Shaping a minibinder against an HxlR-family regulator

The surface covered by this binder ran from a pair of helices, bearing arginine, serine and histidine side chains, across strands to a proline-rich loop. It belonged to a DNA-binding transcriptional regulator of the HxlR family from Chitinophaga.

Target sequence: MYVKKLPESLEYGVNMTIKVLGGKWKACLLDSIHSGIRRPSDLHRSIPEAPARVLNQQLKVLEELHIIYKKIYPEVPPKVEYYLTEWGTSLLPVIMQMESWGNNYFEKSTENSLLRK

Starting binder, 73 residues: MEIKKYTPKEITAMLEAGIAARSIERLETALAYVDVLLVTIENPDEDEMDRVLAAEHRANDRLEELRREAAAQ

Structure prediction before any mutation:
């Protein structure tokens, strides 16, 4: 069976974006950090339906990809906060477009019973 | 300066002690070390992590309660 391929340049860019944002919670995490939720425990509490191990792993991947960074303040007791990098901030419009497209798709699919009956 | 790292069991105990003592300072200290744990722990046991975060939720609720009581005075 022959399957058509996307153009190589689009396949590269889309695949890189998916590598960064892939996973169920990464977009939520970036939005939360942008809105001011910066402590690791506050992030976990803001997404209670997510398993803690999964959130930790996704935060680790985002940090390894230089999308977020953490600050550890040397006070006693210490304070730990996550922040968006410039790359992380630049993803916010992309996430907003994904949300807009998805909401419109869901609404039209509900009308046509494409996603649910 | 090195930041002290506590085990999940030690952090759970610190959280419970702060809850029992109704101490804003103890709760704030324990909660800060939950954050250190979350960014340093590798391959945590899922049940152990759940216990830490359940204690964290109770500690945070107690801290909010204590802060409201202090603000109302």
């Amino acid at each position: 069976m022959y399957v058509k391929k996307l153009p190589e340049s689009l396949e590269y860019g889309v695949n890189m974006t998916i590598k960064v944002l892939g996973g169920k919670w990464k977009a939520c995490l970036l939005d939360s950090i942008h809105s001011g939720i910066r402590r690791p425990s506050d992030l976990h509490r803001s997404i209670p339906e997510a398993p803690a191990r999964v959130l930790n792993q996704q935060l680790k991947v985002l940090e390894e990809l230089h999308i977020i960074y953490k600050k550890i303040y040397p006070e006693v007791p210490p304070k730990v906060e996550y922040y968006l990098t410039e790359w992380g901030t630049s993803l916010l419009p992309v996430i907003m477009q994904m949300e807009s497209w998805g909401n419109n798709y869901f609404e039209k699919s509900t009308e046509n019973s494409l996603l649910r009956k | 300066m090195e930041i002290k790292k506590y085990t999940p069991k030690e952090i759970t105990a610190m959280l419970e002690a702060g809850i029992a003592a109704r101490s804003i300072e103890r709760l704030e200290t324990a909660l800060a070390y939950v954050d250190v744990l979350l960014v340093t722990i590798e391959n945590p046991d899922e049940d152990e992590m759940d216990r830490v975060l359940a204690a964290e939720h109770r500690a945070n609720d107690r801290l909010e309660e204590l802060r409201r009581e202090a603000a109302a005075q």

Nothing here was measured in an experiment; all structures and binding effects are computational predictions.

At the start, the binder's second helix supplied most of the interface. Its D35 formed a salt bridge with target R39 and hydrogen bonds with target S41, while A32, Y33 and V36 lay against the target's P77 and P78. The third helix reached target R45 and R53. Each design was made from the template, meaning the best binder so far. Residues below are the binder's unless marked as the target's.

Carrying L38Y, the first design was predicted to be a weaker binder than the template. In the second helix, L38 had rested against target P40, S41 and H44, with a backbone hydrogen bond to target N56. Tyrosine touched only target P40 and N56 and lost that bond, suggesting that the ring fitted these surroundings poorly.

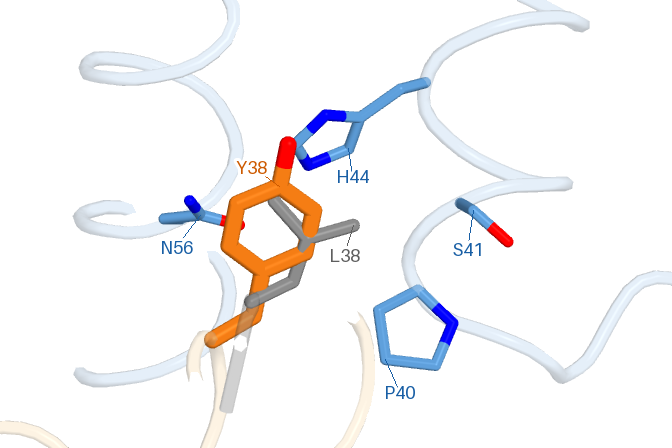
L38Y beside target P40, S41, H44 and N56, with the old side chain gray, the new one orange and target residues blue. Here and below, any dashes link polar atoms that lie close in one sampled model; a bond that most other predictions lack is treated as absent in the text.

Predicted affinity following L31P decreased. Leucine had only grazed target R39, whereas proline lay against it and made a backbone hydrogen bond. However, V39 lost target Y82, and Y33 shifted from target P78 to P77. Proline tends to distort helices, and strain in the second helix may have outweighed the new contacts.

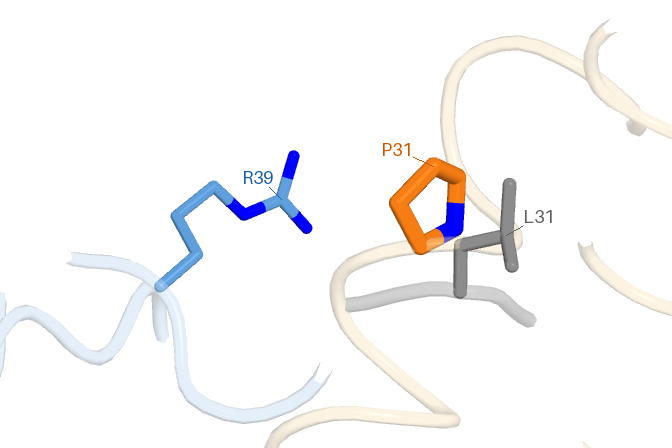
L31P beside target R39.

With E56N, the binder was expected to bind more avidly. This third-helix glutamate had touched target S41 and formed a salt bridge with target R45. Asparagine scarcely reached either, but L53 gained contact with target H44. The shorter side chain may have let the helix settle differently, although the contacts do not fully explain the gain. This design became the template.

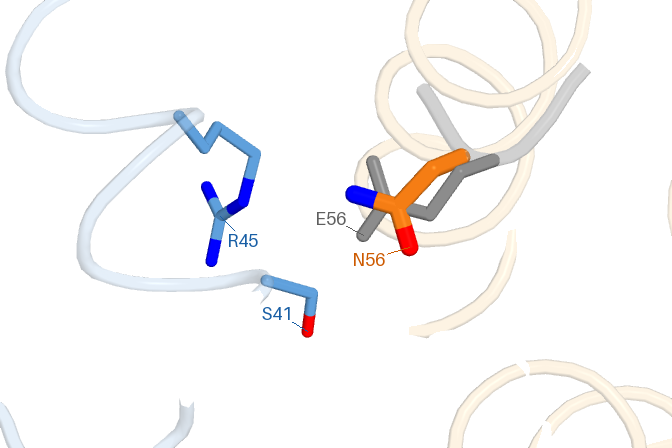
E56N beside target S41 and R45.

In a word, the prediction for N60L was worse. Both side chains lay against target R45 from the third helix, and D61 even gained a salt bridge to it. The contacts leave the loss unexplained, though a polar amide may suit that charged neighbor better than a hydrocarbon does.

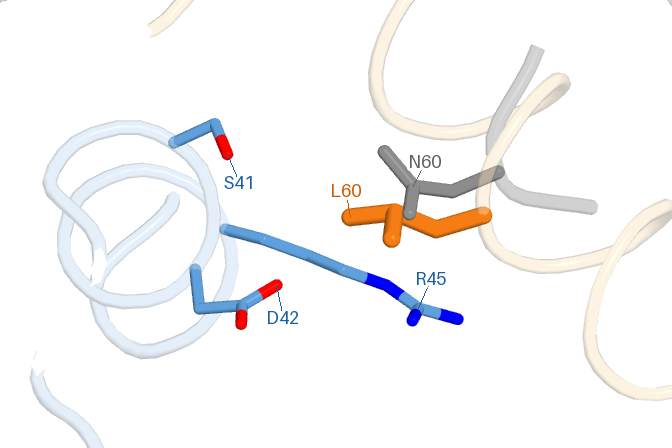
N60L with target S41, D42 and R45.

The predicted effect of D35N was weaker binding. Asparagine preserved the hydrogen bonds to target S41 and the packing against target P40 and V80, but lost contact with target R39, including the salt bridge. Because the two side chains are nearly the same shape, the missing charge was the likely cause.

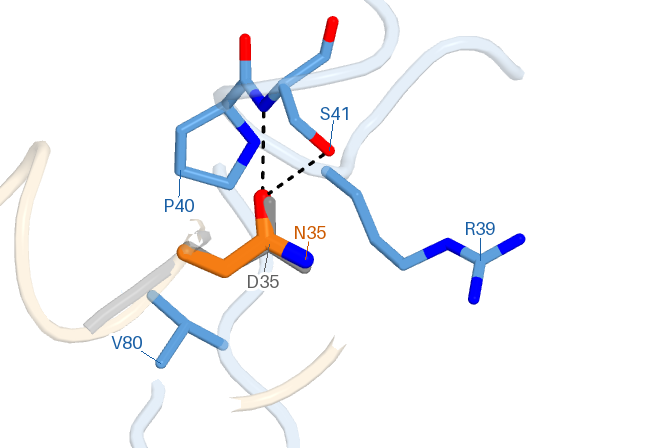
D35N among target R39, P40, S41 and V80.

Carrying T29L+V34Q+E64W, the binder was predicted to be far weaker than the template. L29 and W64 made fuller contact with target P77 and R45, respectively, while Q34 drew away from target S41, which valine had touched. Despite some gains elsewhere, D35 lost its packing against target R39, and L38 lost target P40 and S41. The edges may have gained at the center's expense, but no single edit could be blamed.

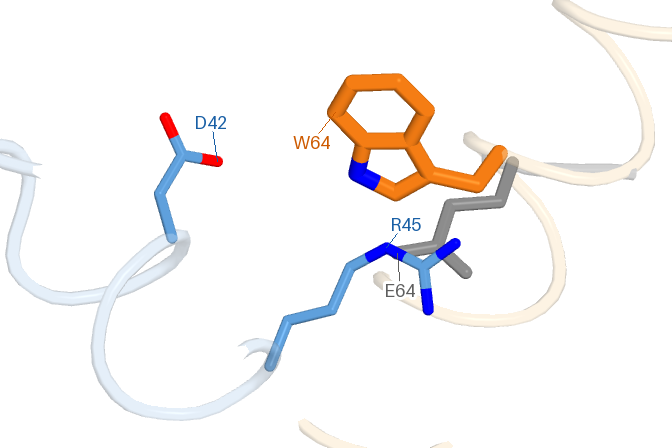
E64W near target D42 and R45, with the old binder laid onto the new pose.

Relative to the template, computed affinity fell after L53Y. In the third helix, leucine had met target H44, whereas tyrosine lay against target A52 and R53. L38 also lost target H44, and V39 lost target P40. Leaving the histidine uncovered may have cost more than the ring gained.

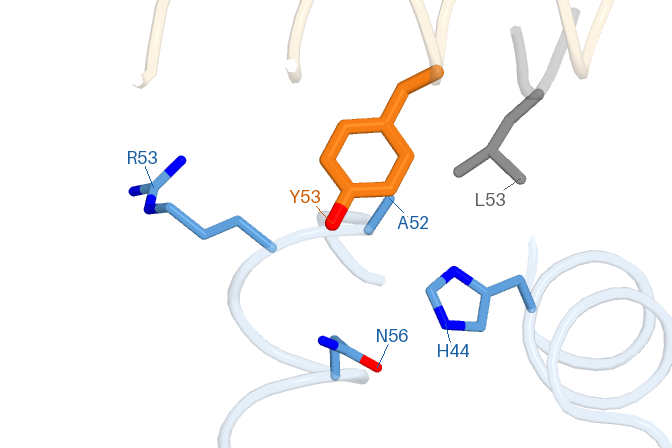
L53Y with target H44, A52, R53 and N56.

With L38Y, now made on the E56N template, the binder was expected to bind far less avidly. Tyrosine kept only target H44, giving up leucine's packing against target P40 and S41 and the backbone hydrogen bond to target N56. Once again, the ring alone seemed unable to replace what leucine had supplied.

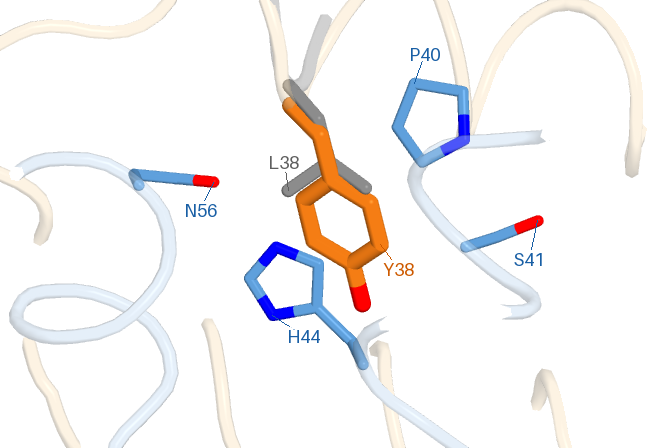
L38Y with target P40, S41, H44 and N56.

In brief, the prediction for A32V+D35Q+N56L was far worse. In the template, A32 had fitted against target P77 and P78, D35 had bonded to target R39 and S41, and binder N56 had made only glancing contact. The variant could not be placed reliably on the target. Crowding by the larger residues at 32 and 35 was plausible but unproven.

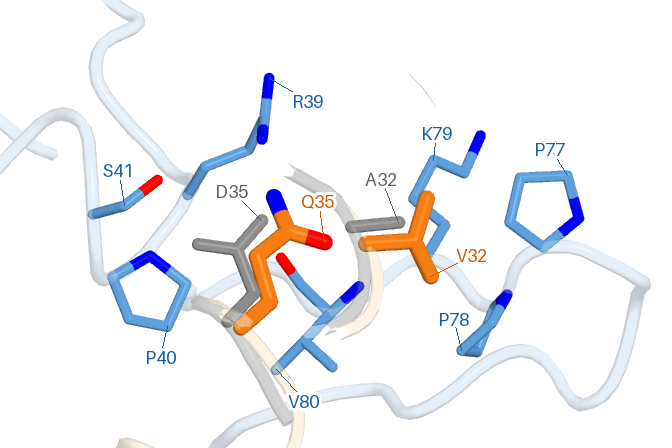
D35Q and A32V laid onto the earlier design's pose, near target R39, S41, P77 and P78.

The predicted effect of I3Q+L31I+D35L was much weaker binding. I3, in a binder loop, had touched target P78, and the L31 backbone had hydrogen-bonded to target R39. No dependable bound arrangement emerged after the edits. Leucine cannot reproduce the side-chain hydrogen bonds or charge of D35, a possible explanation, although the other edits may have contributed.

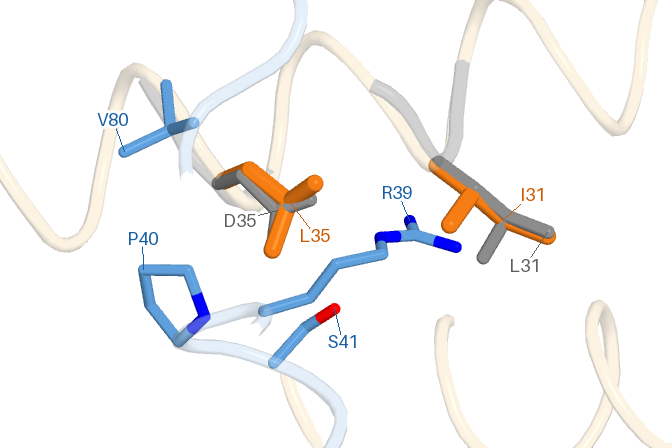
D35L and L31I laid onto the earlier design's pose, near target R39, P40, S41 and V80.

Carrying E64Y, the binder was predicted to be about as strong as the template. E64, farther along the third helix, had only brushed target R45, and tyrosine found no lasting contact. With little apparently at stake there, the template stayed as it was.

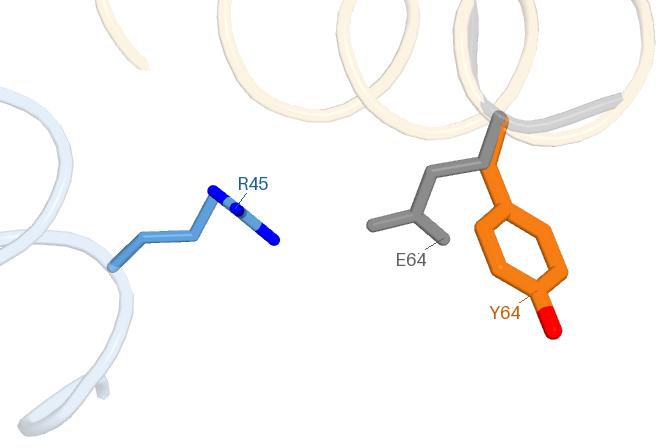
E64Y near target R45.

Computed affinity following E28D was roughly maintained. This second-helix glutamate had hardly reached target P77, and the shorter aspartate kept the charge without any consistent contact. The edit was not carried forward.

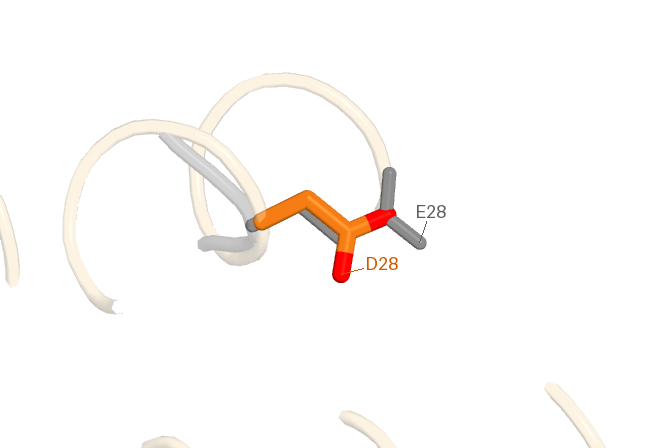
E28D, with no target residue close enough to be drawn.

With L53E, the binder was expected to bind far less avidly. Position 53 exchanged target H44 for target A52, L38 lost its backbone hydrogen bond to target N56, and D35 lost its packing against target R39. Placing a charge where leucine had provided nonpolar cover probably unsettled the neighboring interface.

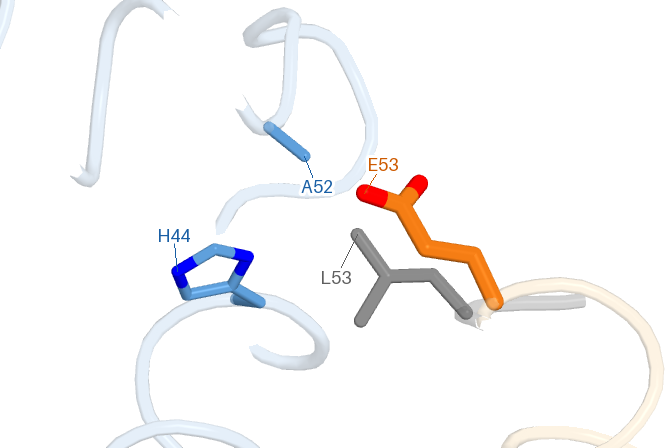
L53E beside target H44 and A52.

In a word, the prediction for E64D was neutral. The faint contact with target R45 disappeared, and L53 slipped off target H44 without evident cost, so that contact alone was unlikely to explain the results at position 53. The template kept E64.

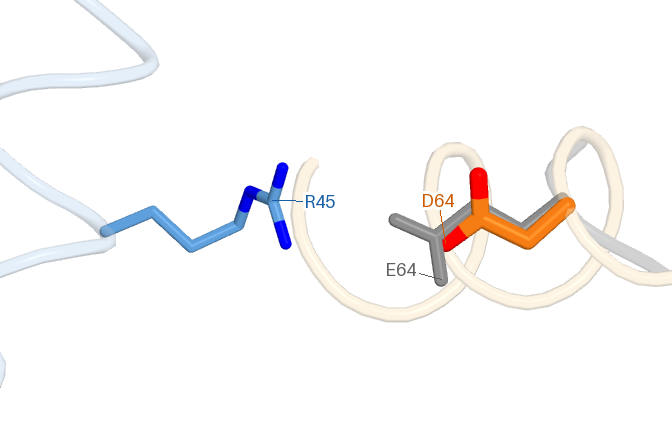
E64D near target R45.

The modelled effect of N60M was weaker binding. Methionine lay against target R45 just as asparagine had, so the contacts offered no explanation. Together with N60L, however, it suggested a preference for a polar side chain here.

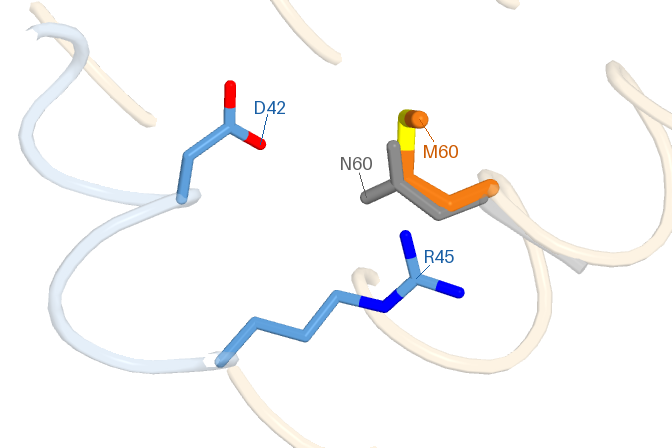
N60M with target D42 and R45.

Carrying L38Y+L53Y+N56E, the binder was predicted to be stronger than the template. Y38 packed against target H44 and N56, giving up leucine's contacts with target P40 and S41 and its backbone hydrogen bond. Y53 left target H44 for target A52 and R53 and hydrogen-bonded to target N56. The restored E56, where asparagine had contributed little contact, now packed against target H44 and hydrogen-bonded to it. I3 gained target I72, L31 gained target S41 and Y33 gained target P77, although D35 lost its salt bridge to target R39, which was evidently dispensable in this arrangement.

Each tyrosine alone had lowered predicted affinity, and glutamate at 56 had earlier fared worse than asparagine. The edits therefore appeared to cooperate, perhaps because E56 took over the histidine that position 53 had left, while Y53 replaced the hydrogen bond lost at 38. All three entered the template.

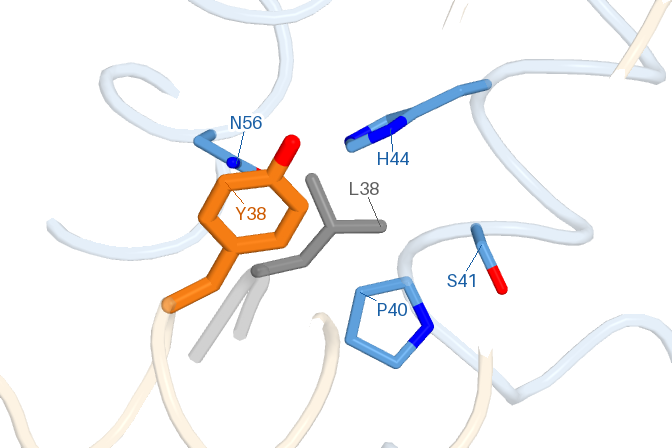
L38Y among target P40, S41, H44 and N56.

Against this new template, predicted affinity following I3V+E56F+R67V decreased. V3 kept isoleucine's contacts with target I72, P74 and P78, and V67 removed a positive charge near target R45. F56 touched target S41, H44 and A52 but lacked the hydrogen bond to the histidine, while E64 lost a salt bridge it had formed with target R45 in the template. These polar losses may have outweighed the added packing, though the edits were not tested separately.

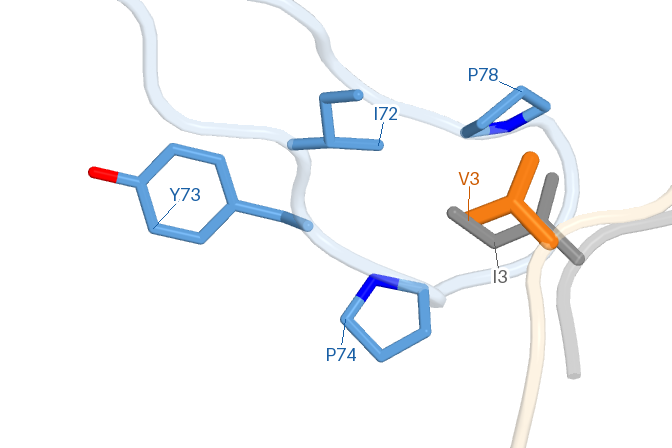
I3V beside target I72, Y73, P74 and P78.

With M1L+D35I+N60H, the binder was expected to bind far less avidly. M1 had merely skimmed target P74, whereas D35 and N60 had hydrogen-bonded to target S41 and R45, respectively. The variant's position on the target was too uncertain to assign contacts. The same had happened in each design placing glutamine or leucine at 35, which implicated that position without isolating it.

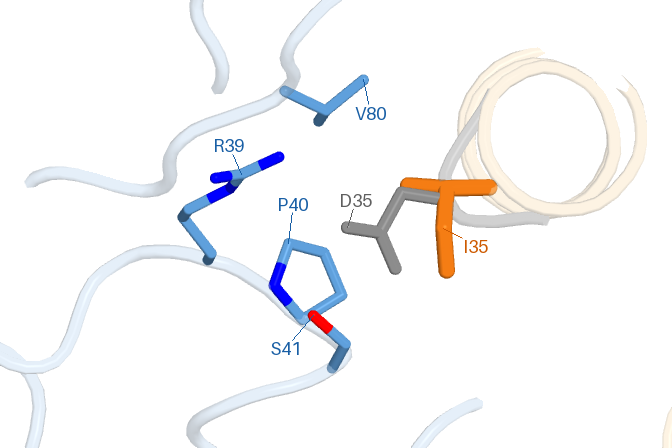
D35I with target R39, P40, S41 and V80.

Summed up in a word, the prediction for I3N+L31F+Y38I was worse. N3 traded packing against target I72, P74 and P78 for hydrogen bonds to the backbone of target P74 and E75. F31 kept target S41 and reached target R45, which E64 no longer engaged. I38 kept target N56 but lost target H44. Reduced packing at 3 and 38 or the lost E64 salt bridge could each have contributed.

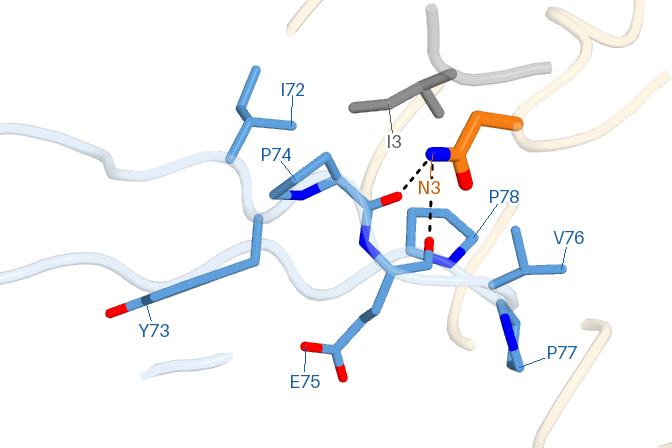
I3N beside the target stretch from I72 to P78.

The best design overall came from L38Y+L53Y+N56E. Because position 56 had returned to glutamate, it differed from the start only by L38Y+L53Y, yet it was predicted to bind far better, with a confidently modelled interface.

Final binder: MEIKKYTPKEITAMLEAGIAARSIERLETALAYVDVLYVTIENPDEDEMDRVYAAEHRANDRLEELRREAAAQ

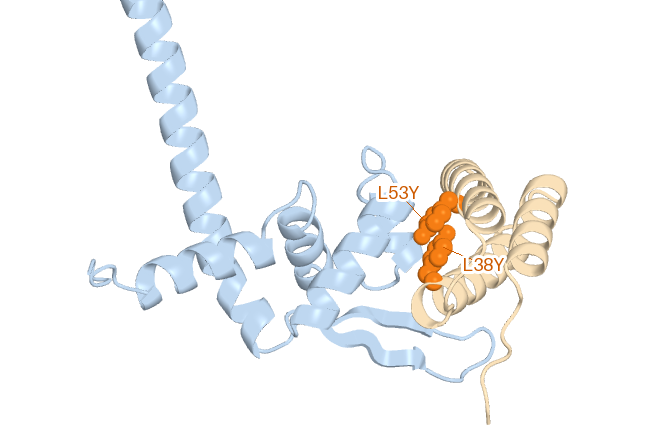
The whole final complex, with the target pale blue, the binder pale orange and the side chains changed from the start, Y38 and Y53, as orange spheres.

For this target, the predictions favor aspartate at binder position 35, hydrogen-bonded to target S41 and fitted against target P40 and V80. Around it, the best design kept nonpolar contact from I3, A32, Y33 and V36 on the target's proline-rich loop, and from V39 on target K70 and V80, although none of these was edited alone. On the target's helices, the predictions favor Y38, Y53 and E56 as a set, combining aromatic packing with hydrogen bonds to target H44 and N56. Beside target R45 they favor a polar N60. E64 also paired with that arginine in the best design, though it had earlier tolerated replacement, as had E28. The predictions argue against replacing D35, putting proline at 31, placing an acid at 53 or a hydrophobic side chain at 60, and introducing either tyrosine without its partners.